Q: The target is the pentacotripeptide-repeat region of a PRORP domain-containing protein from commelinids: MEKAGQEVDVHTYGVLVRALCMEGNMKDARKLFHSMGEKGVKPSNVIYDMMIYGYGRERSSYKALKLIMEMRQKNLVPNSASYGLTIRVLCKDDKCQEAEALLDDMVRAGLQTSESICQALLDAKARLRGSTDVSFV

The starting minibinder is: NNNRSESRLDDLFDKAVKKLGLDPEEVKEYKKQFKKALKSDDDNYFSFDEEYKSDSPEFRKFLRALAKVIIDDDDDDDDQ

Predicted complex (target, then binder):
Amino acid sequence: MEKAGQEVDVHTYGVLVRALCMEGNMKDARKLFHSMGEKGVKPSNVIYDMMIYGYGRERSSYKALKLIMEMRQKNLVPNSASYGLTIRVLCKDDKCQEAEALLDDMVRAGLQTSESICQALLDAKARLRGSTDVSFV
Amino acid sequence: NNNRSESRLDDLFDKAVKKLGLDPEEVKEYKKQFKKALKSDDDNYFSFDEEYKSDSPEFRKFLRALAKVIIDDDDDDDDQ
């Protein structure tokens, strides 16, 4: 017997968003995410975390960061893995200021950080100091 | 033509079936798999890759079609 089946709910969107994110089809995932909002279906923490995972896998660090910020503005807290993945991708993109700010927000949200996250940030800072590439000015 | 089904989801499934040209046995199987997916732990973040690998390619294709039907329905002005 199917669930009451009267309308498309957040769980249905969750199954579909997961499938699209896991395939790397972030354009369709984003469209589906937008469609949720237009139909009055509020995204759950899980759906946000799936989108953050998808963006992190494709190294779209700023898109992942933007979703974390959006969650926080709505008083939702991303899981630790979403923070960690986003911080690592920011570090790999040499965006240390953003990674530090996100780590601080992770702590303010009451989540425990890990040594691997902190080490990724330290390694990224060391790379920037050692390279001294001024092309970013 | 306003024969609204008891389930909005069933209408969207039917549209995805039509777009893919699936036969009724395939639809029956995919409805069953979809209901199982709805019952899985949604907070199983660390197993995303394992869940992806366990889904059949045919079921993934159906999920893509269903997603596109939902996306297109948002753009449709199919008001009666």
């Amino acid at each position: 017997m199917e669930k009451a089946g009267q309308e498309v709910d957040v769980h249905t969107y969750g199954v579909l968003v997961r499938a699209l994110c896991m395939e790397g089809n972030m354009k369709d995932a984003r469209k589906l995410f937008h469609s949720m909002g237009e139909k009055g279906v509020k995204p759950s923490n899980v759906i946000y975390d799936m989108m953050i995972y998808g963006y992190g896998r494709e190294r779209s660090s700023y898109k992942a960061l933007k979703l974390i910020m959006e969650m926080r503005q709505k008083n939702l807290v991303p899981n630790s893995a979403s923070y960690g993945l986003t911080i690592r991708v920011l570090c790999k993109d040499d965006k240390c200021q953003e990674a530090e700010a996100l780590l601080d927000d992770m702590v303010r949200a009451g989540l425990q950080t890990s040594e691997s996250i902190c080490q990724a940030l330290l390694d990224a800072k060391a790379r920037l100091r050692g390279s001294t590439d001024v092309s970013f000015v | 033509n306003n024969n609204r089904s008891e389930s909005r989801l069933d209408d969207l499934f039917d549209k995805a079936v039509k777009k893919l040209g699936l036969d009724p046995e395939e639809v029956k199987e995919y409805k069953k798999q979809f209901k199982k997916a709805l019952k899985s732990d949604d907070d199983n973040y660390f197993s995303f890759d394992e869940e992806y690998k366990s889904d059949s390619p045919e079921f993934r294709k159906f999920l893509r079609a269903l997603a596109k039907v939902i996306i297109d329905d948002d753009d449709d002005d199919d008001d009666q």

A: All structures and binding outcomes here are computed predictions, not measurements.

Q: The binder's R60 only grazes target E23. Would you expect R60K to help it engage the target?

A: No, predicted engagement seems unaffected. Lysine keeps the positive charge and the same glancing contact. The starting design remains the parent.

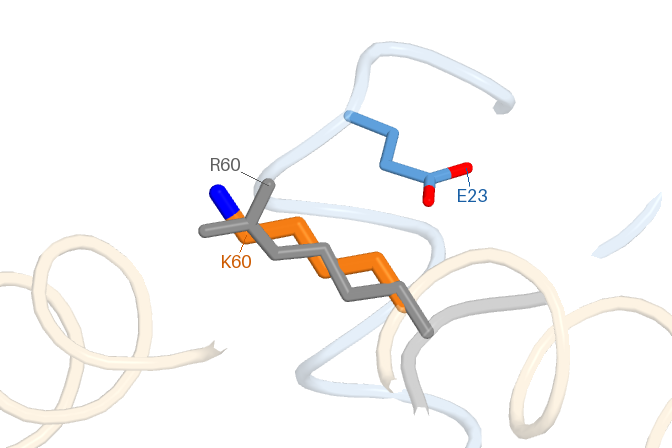
R60K near target E23, with the old side chain gray, the new one orange and target residues blue. Throughout, dashed lines are the polar contacts of just the one model drawn; the description keeps to bonds found in a majority of the models.

Q: Binder D10 has no steady contact, F48 rests on target M22, M50 and Y53, and E51 forms a salt bridge with target R18. Is D10H/F48I/E51Q predicted to bind less well than the parent?

A: No, comparable binding is predicted, so the parent stays. H10 makes no lasting contact, I48 meets target R18 and M50, and Q51 hydrogen-bonds to R18. These contacts may offset those lost.

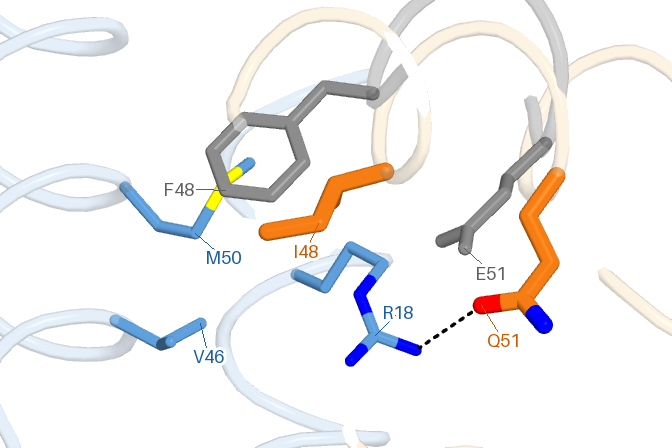
F48I/E51Q with target R18, V46 and M50.

Q: Binder D74 lies against target S35, near the like-charged E38. Characterise the predicted effect of D74Y.

A: Neutral: modelled binding is about the same. Tyrosine removes the repulsion, touches target H34, S35 and E38, and hydrogen-bonds to H34, yet this brings no clear gain. It is not kept.

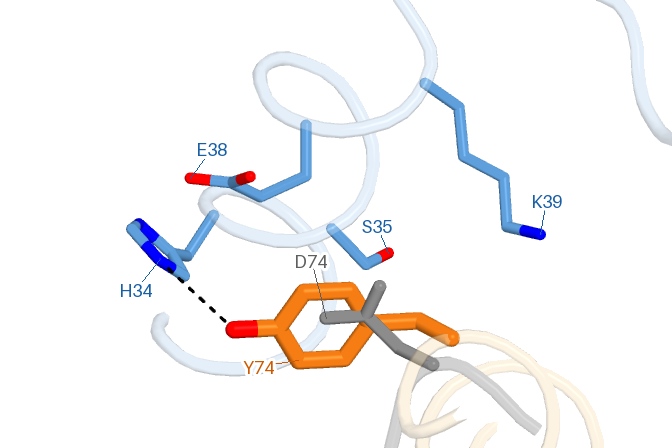
D74Y with target H34, S35, E38 and K39.

Q: On the binder's fourth helix, L63 contacts target V15, L16 and A19, R64 pairs with E23, and D73 brushes K39. Would L63Q/R64K/D73E be expected to hurt binding?

A: Yes, it's predicted to hurt, and the mutant is dropped. K64 keeps the salt bridge and E73 has no steady contact, while Q63 retains only target A19. A polar amide on that hydrophobic patch is the likeliest cause, though it isn't isolated.

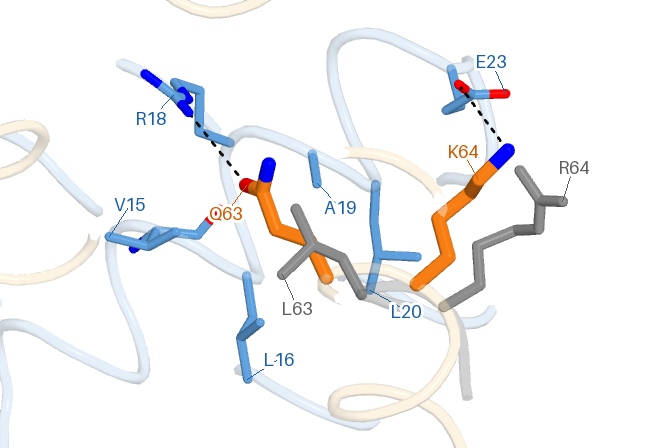
L63Q/R64K with target V15, L16, A19 and E23.

Q: Binder K32 and S40 have no stable contacts, A37 touches target V15, and Y45 lies on Y53 and A81. Would you expect K32V/A37V/S40G/Y45P to help?

A: No, predicted engagement is much the same, so the parent stands. V32 and G40 stay out of contact, V37 still meets target V15, and P45 touches D49 and N79. The aromatic ring at 45 seems dispensable.

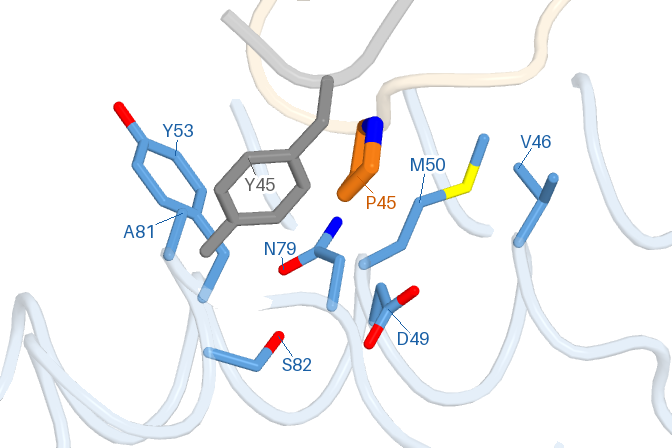
Y45P with target D49, Y53, N79 and A81.

Q: Binder R64 packs against target E23 and forms a salt bridge with it. Is R64N alone expected to bind less well than the parent?

A: Yes, it is predicted to bind far less well, with no reliable pose, and the mutant is discarded. Short, polar asparagine may supply neither arginine's charge pairing nor its packing.

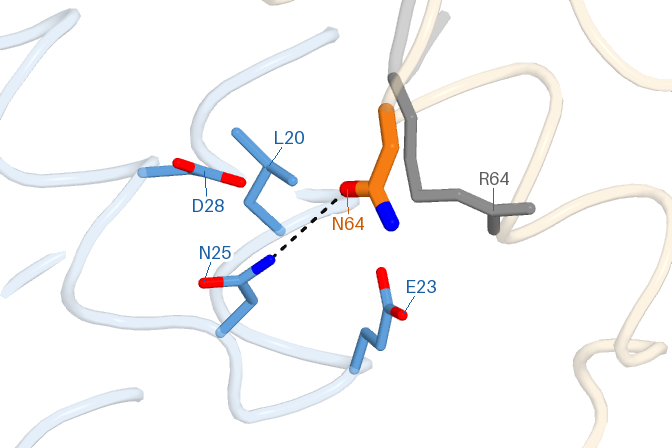
R64N with target L20, E23, N25 and D28.

Q: Binder E51 pairs with target R18, R64 with E23, and A67 sits against L20. Characterise the predicted effect of E51L/R64W/A67E.

A: Strongly unfavourable: modelled binding suffers greatly, so this is dropped too. Without a dependable pose, blame is uncertain. Both salt bridges become impossible, tryptophan is bulky, and glutamate would put charge against a leucine.

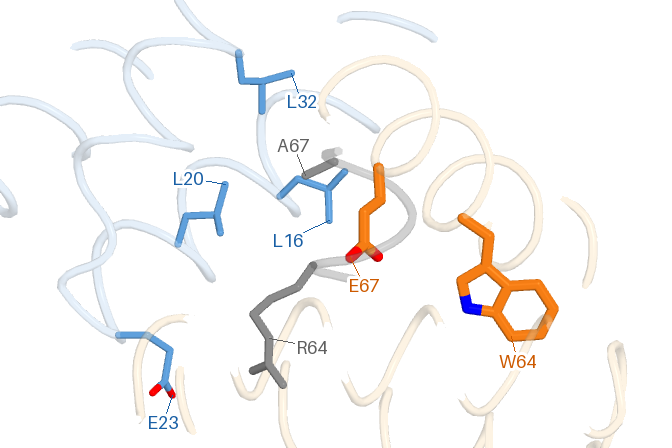
A67E/R64W with target L16, L20, E23 and L32.

Q: Binder E6 skims target G5 and Q6, Y45 touches Y53 and A81, K68 pairs with D28, and I71 contacts D28, K31 and L32. Would E6N/Y45D/K68R/I71E be expected to hurt?

A: Yes, predicted binding weakens, and the parent stays. The pose shifts, N6 and R68 lack steady contacts, and D45 only grazes target V46. E71 keeps target K31 and L32 and gains a backbone hydrogen bond with K39. The lost salt bridge and the acid beside L32 are both plausible causes.

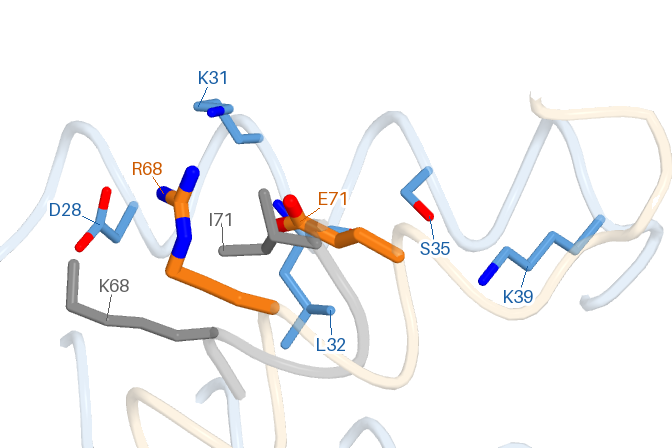
I71E/K68R with target D28, K31, L32 and K39.

Q: Binder I70 rests on target L32. Would you expect I70L to help?

A: Yes, it should help according to the prediction, and this mutant becomes the parent. L70 contacts target V8 and Y13 as well as L32, and makes a backbone hydrogen bond with S35. Leucine branches farther from the backbone, which probably suits this hydrophobic patch.

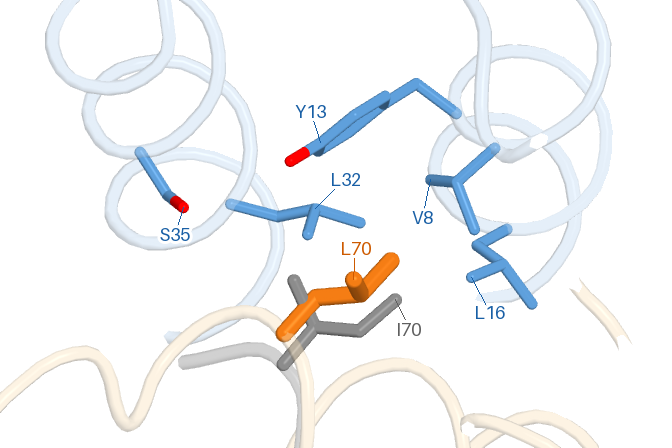
I70L with target V8, Y13, L32 and S35.

Q: In this parent, A37 touches target V15, D41 grazes H11, Y45 meets M50, and F46 meets N79. Is A37V/D41F/Y45L/F46E predicted to bind less well?

A: No, similar binding is expected, and nothing is carried forward. F41 spreads over target G14, V15, R18, V46 and M50, V37 keeps V15, L45 touches D49 and M50, and E46 loses contact. The contacts don't explain the lack of gain.

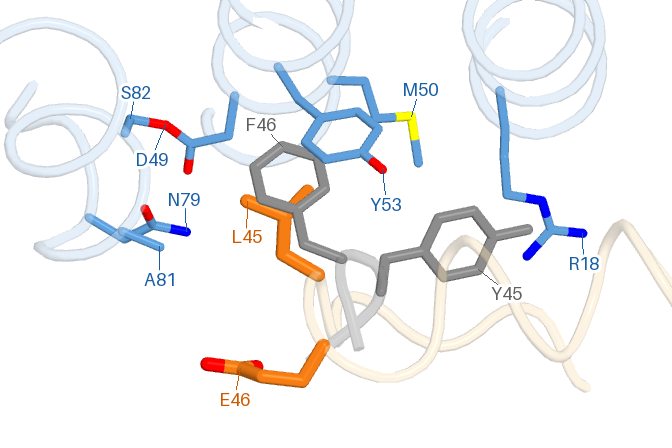
Y45L/F46E with target D49, M50 and N79.

Q: Binder D41 and D42 skim target H11 and V46 respectively, while E51 pairs with R18 and R64 with E23. Characterise the predicted effect of D41Q/D42E/E51L/R64K.

A: Neutral: computed binding hardly moves, so the parent stays. Q41 meets target G14 and V15, E42 meets H11, and K64 still pairs with E23. L51 packs against target R18, suggesting that salt bridge is replaceable.

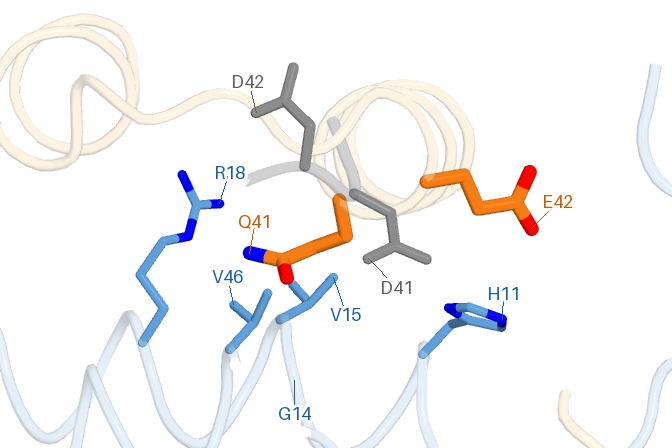
D41Q/D42E with target H11, G14 and V15.

Q: Binder E6 and D74 now have no steady contacts, F46 touches target N79, and R64 pairs with E23. Would E6N/F46E/R64V/D74N be expected to hurt?

A: No, it's predicted to help, actually, making this the new parent. The pose shifts, with N6 and E46 out of contact. V64 packs against target L20 and E23, and binder Y52 gains a hydrogen bond to E23. N74 hydrogen-bonds to target Y13 and S35 and touches K39. No change earns sole credit, but hydrophobic packing at 64 can apparently replace the salt bridge in this setting.

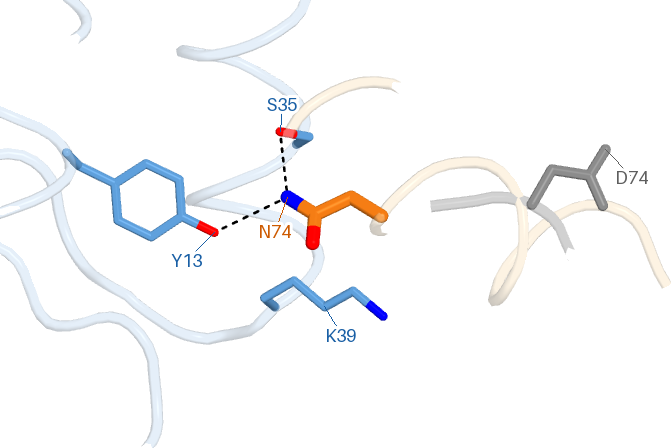
D74N with target Y13, S35 and K39, the old binder overlaid on the new pose.

Q: Binder R8 brushes target Q6, E7 and V8, F34 lies on T12 and V15, and D42 has no stable contact. Would you expect R8Q/F34L/D42S to help?

A: No, predicted engagement seems unchanged, and the parent stands. Q8 hydrogen-bonds to the backbone of target Q6 and V8, but L34 only grazes V15, as S42 does V46. Gains and losses may cancel.

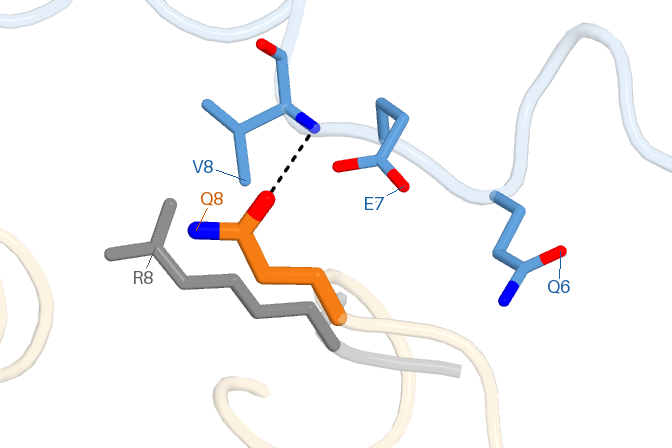
R8Q with target Q6, E7 and V8.

Q: Binder D23 and Y45 currently lack steady contacts, while its D49 hydrogen-bonds to target Y53 and pairs with R57. Is D23T/Y45A/D49R expected to bind less well than the parent?

A: No, it is predicted to bind better, and this becomes the parent. T23 stays out of contact, A45 meets target D49, and R49 lies along target M22, M50 and Y53. Binder F48 also gains target G14 and V15. Arginine's long chain and the smaller residue at 45 may allow closer packing, though their effects aren't separated.

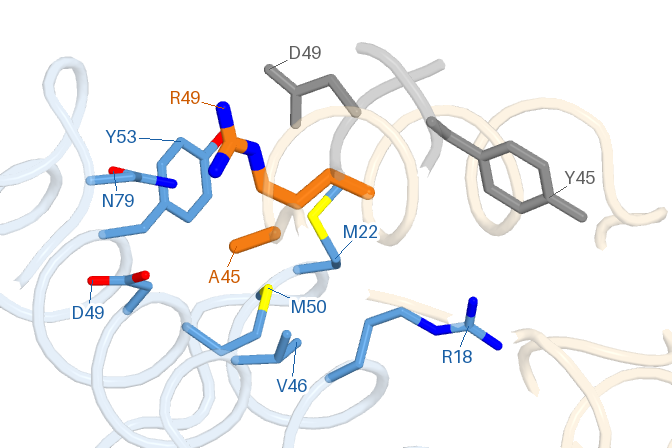
D49R/Y45A with target M22, D49, M50 and Y53, the old binder overlaid on the new pose.

Q: Binder S7 touches target E7, R8 touches V8 near the like-charged K39, L38 covers H11 and T12, and A65 has no steady contact. Characterise the predicted effect of S7P/R8Y/L38V/A65V.

A: Neutral: modelled binding is essentially unaltered, so the parent remains. Y8 spans target Q6, E7 and V8, perhaps offsetting P7's lost contact and V38 keeping only H11. V65 stays off the interface.

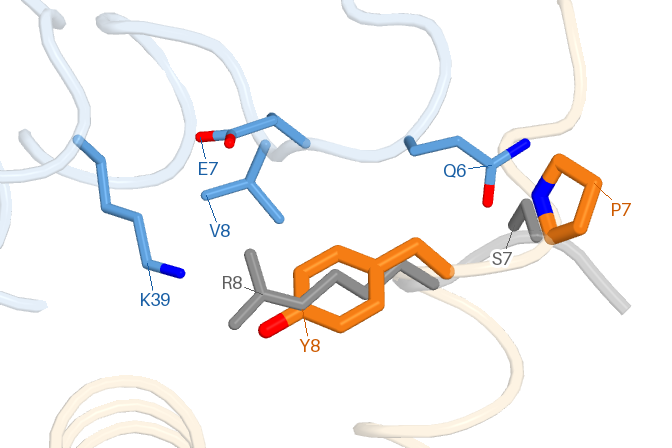
R8Y/S7P with target Q6, E7, V8 and K39.

Q: Binder R8 sits on target V8, K53 on M22, and D55 skims R18. Would R8Q/K53R/D55A be expected to hurt?

A: Yes, it's predicted to hurt, and it isn't kept. Q8 makes its backbone hydrogen bonds again, R53 keeps target M22, and A55 loses contact. Binder F48 trades target G14 and V15 for M22, and A45 leaves target D49. That rearrangement may matter, but which change drives it is unclear.

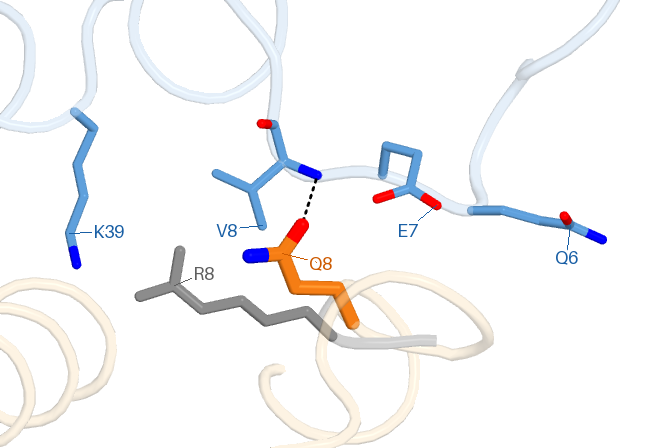
R8Q with target Q6, E7, V8 and K39.

Q: Which design comes out best overall?

A: The one combining I70L, E6N/F46E/R64V/D74N and D23T/Y45A/D49R. It has a confidently modelled interface and is predicted to bind far better than the start: NNNRSNSRLDDLFDKAVKKLGLTPEEVKEYKKQFKKALKSDDDNAESFREEYKSDSPEFRKFLVALAKVLIDDNDDDDDQ

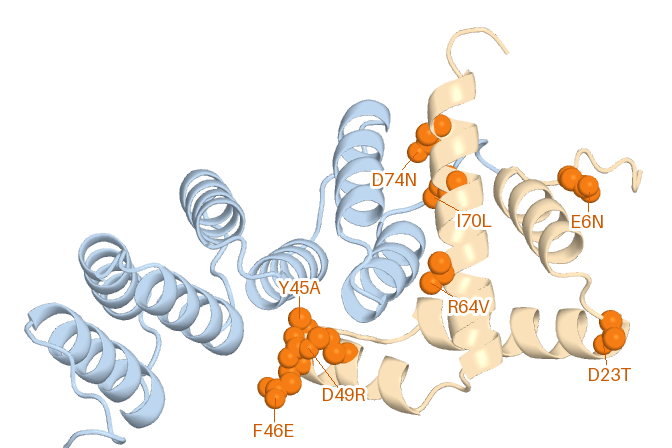
The final complex, with the target pale blue, the binder pale orange and side chains that differ from the start as orange spheres.

Q: What does this target want from a binder?

A: The predictions favor a largely hydrophobic face on the fourth helix: binder L63, V64, L66 and A67 against target V15, L16, A19 and L20, with L70 and I71 around L32. Leucine over isoleucine at 70 is the only improvement traced to a single change.

On the third helix, they favor F48, R49 and Y52, whose large side chains cover target R18, M22, M50 and Y53, alongside a small residue at 45. Binder F34, A37 and L38 add packing around target H11, T12 and V15. Polar groups suit the edges, with binder N74 bonding to target Y13 and S35, Y52 to E23, E51 to R18, and D77 to K39.

The predictions argue against asparagine at binder position 64, where arginine, lysine and valine all appear workable. Less certainly, since these come with other changes, avoid tryptophan at 64, glutamine at 63, and glutamate at 67 or 71. Extra contacts from positions 8 and 41 bring no predicted gain in these mutants.